The starting design was a 94-residue minibinder, modelled with its second and third helices lying against the target, a DUF3870 domain-containing protein from Bacillota.

Target: MTQAPQSSKLGHRTATGVISVKYESAYFCGYAKLPSALPTTVTNSGLTLGLLLELETGTILDASVTLLSELAIKMVKSYVIGKNIVDDYESISQEVLYRHQGVAAKPIIKALTDIRRAYIEYMEKNSFFLRS

Starting design: GIEEEFEEKFEELLEILEEIKNSGNFEDNPPRYRELFFEYLFLYVDLWDEVEEKDEDDEDYEEKIEILEEMDDQLDYLWDEFRDLRYEYERENS

On the binder's helix 2, Phe37, Phe38 and Phe42 lay along the target helix bearing Tyr89 to Tyr98. Tyr44, Val45, Asp46 and Asp49 faced a second, positively charged helix running from Lys106 to Arg117, while Trp48 and Glu52 also reached the target's strand at Lys33. From helix 3, Asp72 and Asp76 paired with target Lys106, and Trp79 covered Leu97 and Tyr98.

All structures and binding effects described here were computed, and none was tested by experiment. Each design was made from the running best and compared with it.

## Design 1: F42E and Y44K

The model suggested that F42E with Y44K left affinity far lower than before. Binder Phe42 had rested on target Tyr89 and Thr113, and Tyr44 on Lys106. No reliable pose emerged. A lysine beside Lys106 may have been repelled, but neither edit was tested alone.

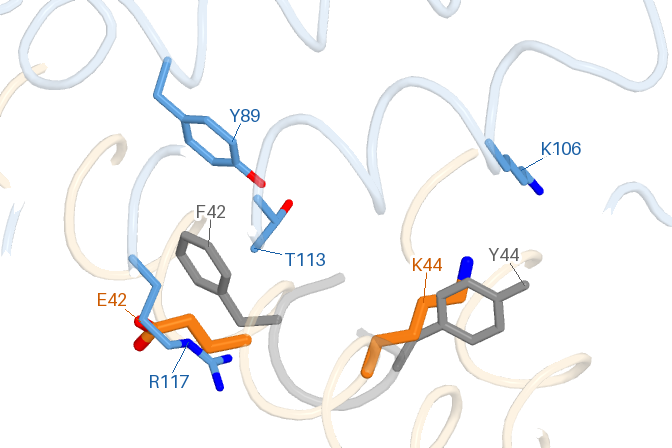
F42E and Y44K near target Tyr89, Lys106 and Thr113, with old side chains gray, new ones orange and target residues blue. The close-ups each come from a single predicted structure, whose polar contacts are dashed; a bond that most other predictions lack is treated as absent in the text.

## Design 2: W48D

Carrying W48D, the binder formed a weaker predicted interaction than the running best. Trp48 had bridged the target's Ala32 to Pro35 stretch and Lys106, Pro107 and Lys110, and hydrogen-bonded to the Lys33 backbone. The pose became uncertain, probably because a small carboxylate could not replace that broad ring.

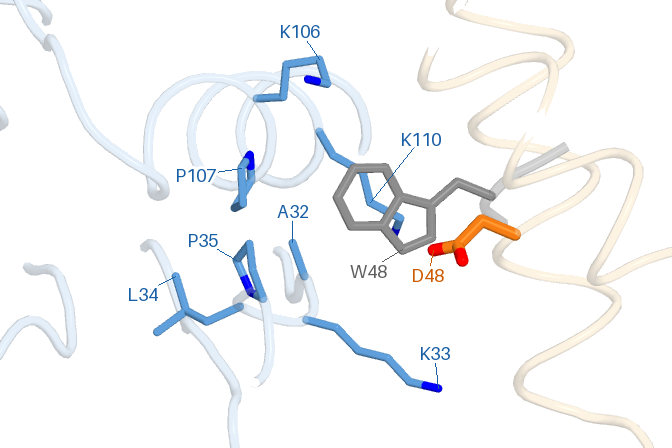
W48D among target Lys33, Pro35, Lys106, Pro107 and Lys110.

## Design 3: F38N and V45N

The binder with F38N and V45N was predicted to underperform the running best by a wide margin. Phe38 had lain against target Glu90 and Ser93, and Val45 against Lys110 and Thr113. The model found no convincing placement, perhaps because polar amides are costly to bury where hydrocarbon had been.

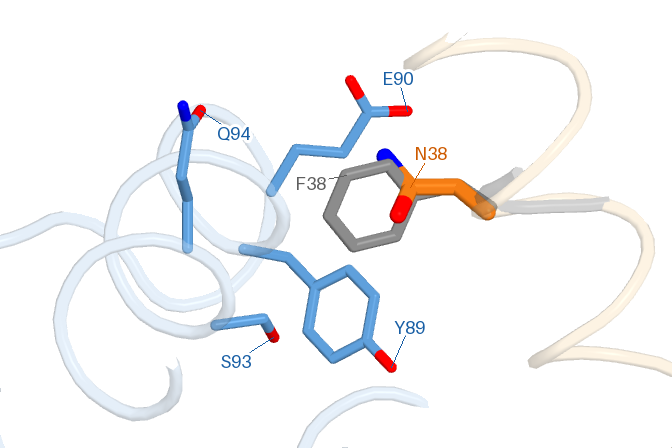
F38N overlaid on the earlier pose, beside target Tyr89, Glu90, Ser93 and Gln94.

## Design 4: D46Y

When D46Y was introduced, predicted binding held steady. Asp46 had formed a salt bridge with target Arg117, whereas the tyrosine found no lasting partner. Binder Phe38 gained contact with Gln94. The bridge seemed dispensable, as exposed ion pairs often are.

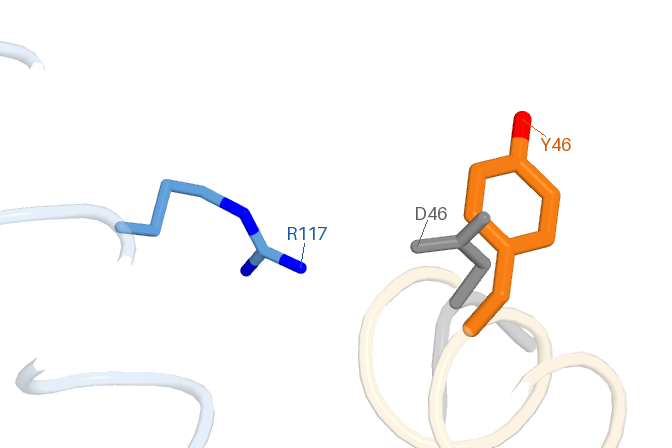
D46Y beside target Arg117.

## Design 5: D49Q and W79H

The model suggested that D49Q with W79H left affinity about where it was. Asp49 had paired with target Lys110 and Arg117 but sat near the like-charged Asp114; glutamine only hydrogen-bonded to Arg117. His79 kept Trp79's contact with Leu97 but lost Gln94 and Tyr98, and binder Phe42 left Thr113. Relief of repulsion may have offset these losses.

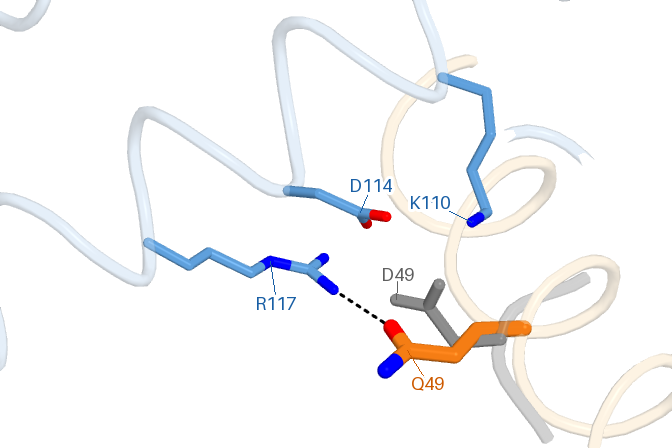
D49Q near target Lys110, Asp114 and Arg117.

## Design 6: F38I and V45L

Carrying F38I and V45L, the binder formed a much weaker computed interaction than the running best, with no dependable pose. Both edits kept hydrophobic character, so shape may have mattered: isoleucine lacks the flat face Phe38 offered target Glu90 and Ser93, and leucine branches farther out than the valine that met Lys110 and Thr113.

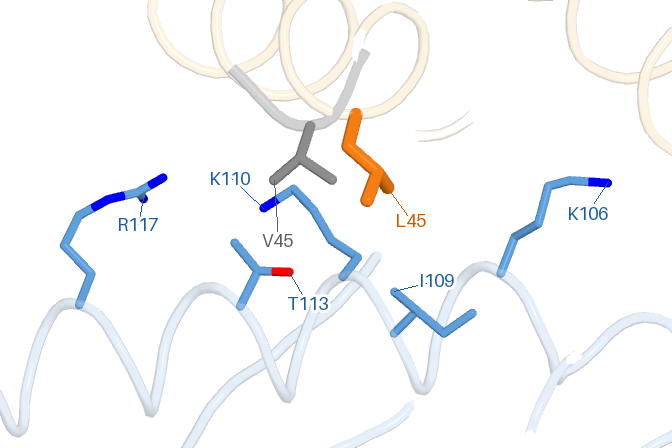
V45L near target Ile109, Lys110 and Thr113.

## Design 7: F38H and E52W

The binder with F38H and E52W fell far short of the running best in predicted binding and could not be placed reliably. Histidine offered target Glu90 and Ser93 a smaller, more polar ring. Tryptophan removed Glu52's salt bridge to Lys110 and added bulk where it had hydrogen-bonded to the Lys33 backbone. Either change could have been responsible.

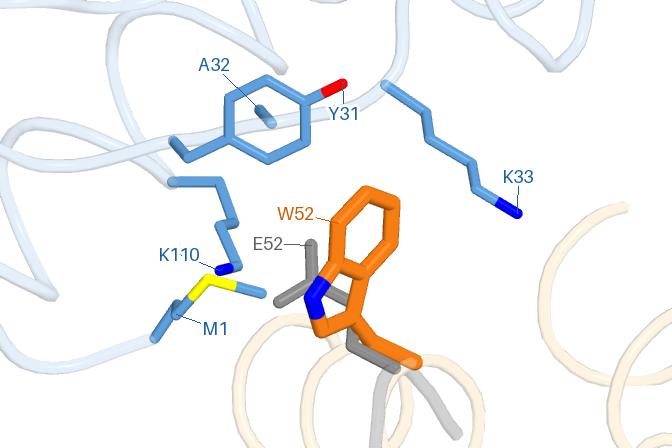
E52W near target Ala32, Lys33 and Lys110.

## Design 8: D76P

Introducing D76P gave looser predicted binding and an uncertain pose. Asp76 had formed a salt bridge with target Lys106. Proline removed that charge and, lacking a backbone amide hydrogen, probably disturbed helix 3 as well.

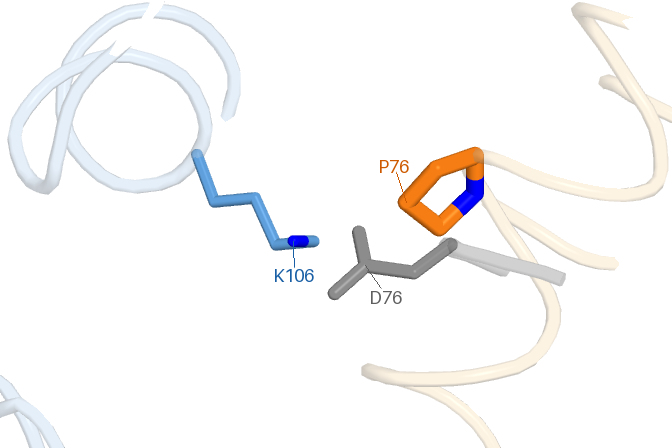
D76P beside target Lys106.

## Design 9: F37L, L75W and W79Y

The model suggested that F37L, L75W and W79Y together lowered affinity. Leu37 lost Phe37's hold on target Leu97. Trp75 leaned on Leu97 and Lys106, where Leu75 had only grazed Lys106. Tyr79 gave up Gln94 but kept Leu97 and Tyr98, adding a hydrogen bond to the Leu97 backbone. The new contacts apparently did not repay the losses.

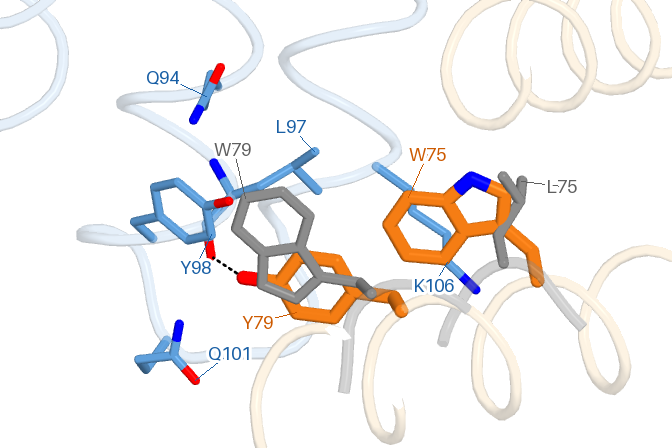
W79Y and L75W around target Gln94, Leu97, Tyr98 and Lys106.

## Design 10: R34H, F38V, E52M and R86K

Carrying R34H, F38V, E52M and R86K, the binder formed a far weaker predicted interaction, without a trustworthy pose. Arg34 had skimmed target Glu90 and Gln94, Glu52 had held Lys33 and Lys110, and Arg86 had hydrogen-bonded to Tyr98. Loss of the Phe38 ring against Glu90 and Ser93 was a recurring suspect, though never isolated.

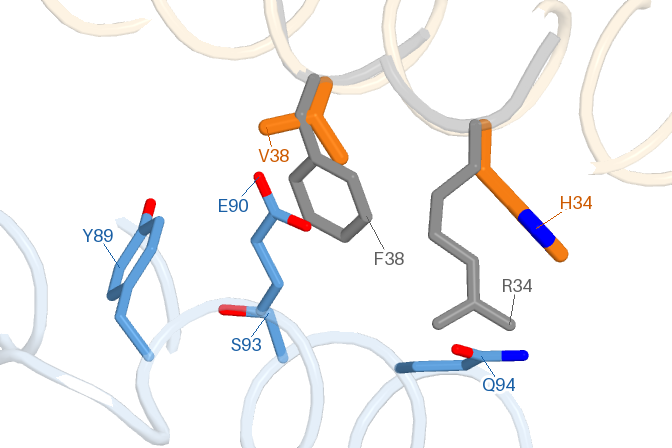
F38V and R34H superimposed on the earlier pose, near target Glu90, Ser93 and Gln94.

## Design 11: R34L

The binder with R34L was predicted to outbind the running best, and replaced it. Arg34 had brushed target Glu90 and Gln94, and leucine brushed only Gln94, so the contacts did not explain the gain. A compact nonpolar side chain may simply have suited this edge better.

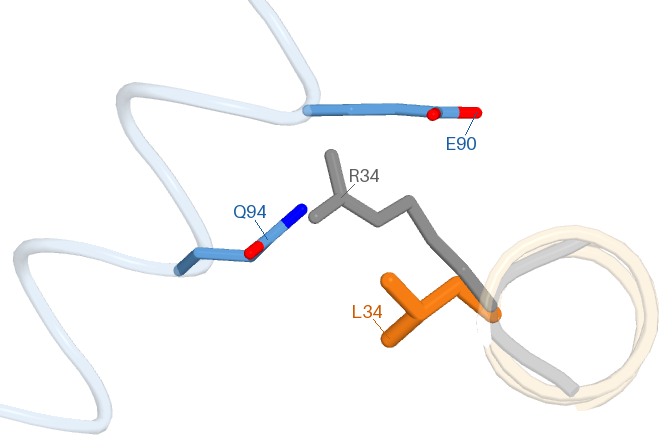
R34L beside target Glu90 and Gln94.

## Design 12: E52D, R86E and Y87A

With E52D, R86E and Y87A introduced, expected binding stayed about level. The shorter Asp52 kept the salt bridge to target Lys110 but lost Lys33. Glu86 hydrogen-bonded to and lay against Tyr98, which Arg86 by then scarcely reached. Position 87 had no stable contact either way. Contacts also shifted around binder Phe38, Phe42 and Asp49, and gains and losses may have cancelled. These edits were not kept.

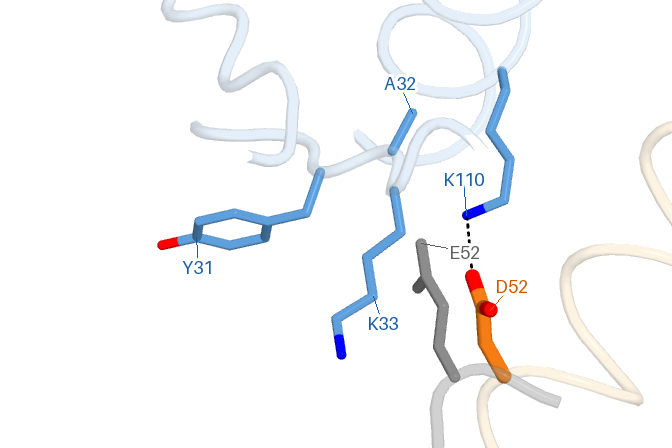
E52D near target Lys33 and Lys110.

## Design 13: F42D, V45I, E56D and R86E

The model suggested that F42D, V45I, E56D and R86E together raised affinity, and all were carried forward. Ile45 still met target Lys110 and Thr113, adding bulk while keeping valine's branching near the backbone. Glu86 again engaged Tyr98, and position 56 remained out of contact. Binder Phe38 traded Tyr89 for Leu97, and Trp79 lost Gln94.

Asp42 left Thr113 and hardly reached Tyr89, so a ring was not essential there. That cast more suspicion on Y44K in design 1.

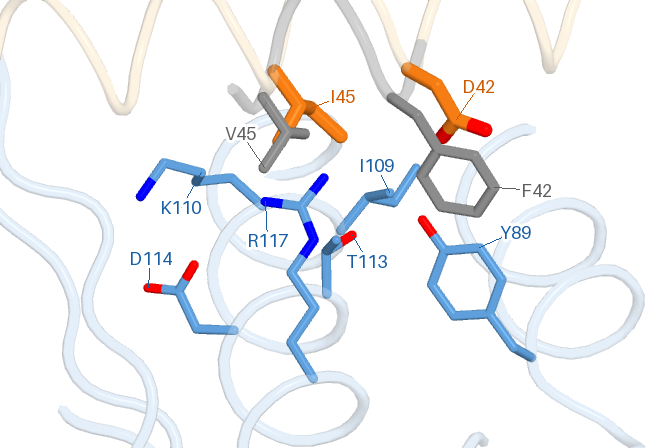
V45I and F42D near target Tyr89, Lys110, Thr113 and Arg117.

## Design 14: Y61N

Carrying Y61N, the binder formed a predicted interaction that roughly matched the running best. Neither side chain at this loop position touched the target consistently, which probably explained the indifference. Tyr61 stayed.

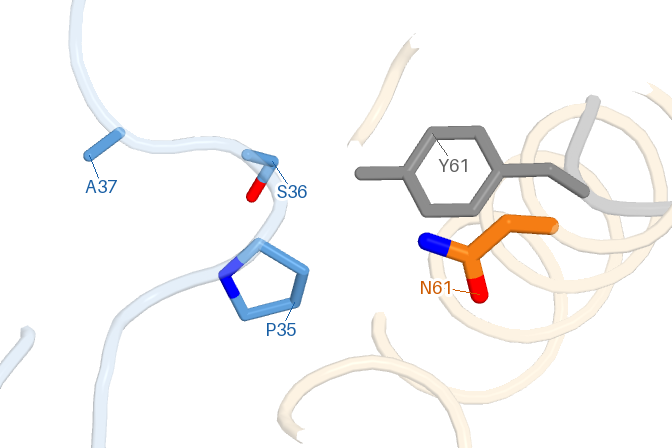
Y61N with target Pro35, Ser36 and Ala37.

## Design 15: L68F and R83V

The binder with L68F and R83V outbound the running best in the model and took its place. Leu68 had only grazed target Leu38, whereas Phe68 settled on Pro35, a plausible gain because aromatic rings stack well on proline. Val83 kept Arg83's contact with Tyr98.

Binder Asp72 also gained a backbone hydrogen bond with Lys106, while Phe38, Leu41 and Glu86 lost packing against target Leu97, Ile109 and Tyr98, respectively. Neither edit could be credited alone.

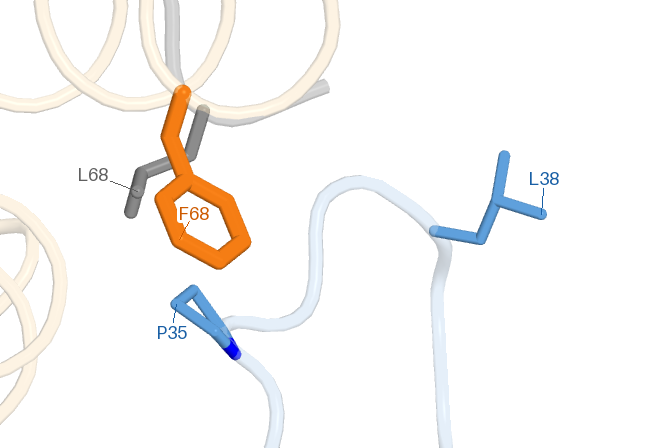
L68F near target Pro35 and Leu38.

## Design 16: E52N, D55Q and D57K

Introducing E52N, D55Q and D57K gave tighter predicted binding and a new running best. Asn52 kept the hydrogen bond to the target's Lys33 backbone but gave up the Lys110 salt bridge. Gln55 came lightly against Ser36, and position 57 stayed clear of the target. Binder Ile65 gained contact with Pro35, while Asp49 lost Arg117. Better seating against the loop may have outweighed the lost ion pairs.

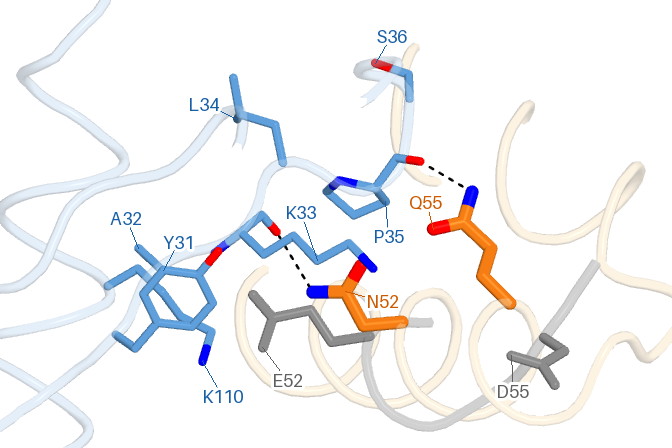
E52N and D55Q near target Lys33, Pro35, Ser36 and Lys110.

## Design 17: I45E, N52D, W79I and E86L

The model suggested that I45E, N52D, W79I and E86L left affinity far lower, with no credible pose. The edits put charge where Ile45 had met target Lys110 and Thr113, and removed the Asn52 amide that had bonded to Lys33. They also took away the ring over Gln94, Leu97 and Tyr98, and the Glu86 hydrogen bond to Tyr98. Aspartate at 52 had been tolerated in design 12, making the others likelier causes.

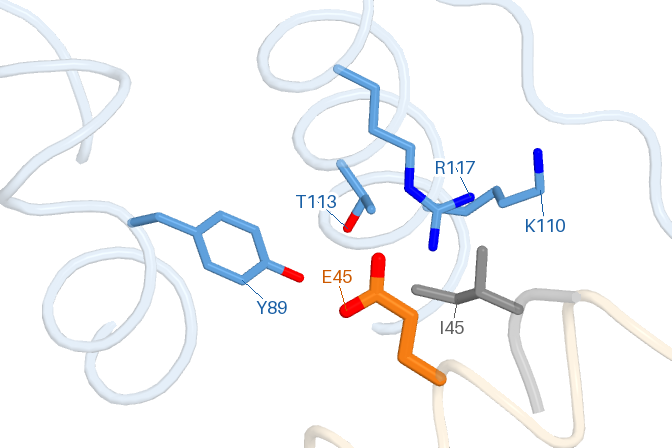
I45E placed on the earlier pose, near target Tyr89, Lys110, Thr113 and Arg117.

## What the predictions favored

The overall best was design 16, with a confidently modelled interface and far better predicted binding than the start. It carried R34L, F42D, V45I, E52N, D55Q, E56D, D57K, L68F, R83V and R86E.

Final design: GIEEEFEEKFEELLEILEEIKNSGNFEDNPPRYLELFFEYLDLYIDLWDEVNEKQDKDEDYEEKIEIFEEMDDQLDYLWDEFVDLEYEYERENS

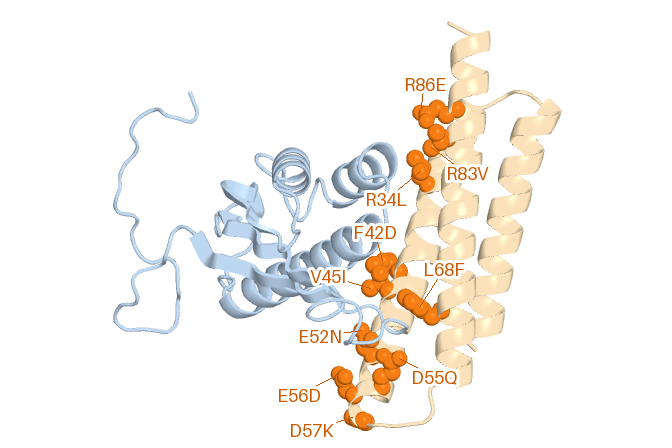
The final complex, with the target pale blue, the binder pale orange and side chains that differ from the start as orange spheres.

The predictions favored a large aromatic at binder position 48, between target Pro35 and the Lys106 helix, and valine or isoleucine at 45 against Lys110 and Thr113. They also favored keeping Phe38 over Glu90 and Ser93, Tyr44 against Lys106, and rings at 37 and 79 over Leu97, although these were only ever changed in combination.

Around that core, the preferred design had leucine at 34, phenylalanine at 68 on target Pro35, and hydrogen-bonding side chains at 52 and 86 for the Lys33 backbone and Tyr98. Acids at 72 and 76 complemented Lys106, whereas salt bridges to Arg117 appeared optional. The changes to avoid were a small acid at 48, proline at 76 and, less certainly, polar residues or leucine at 45, lysine at 44 and any replacement of Phe38.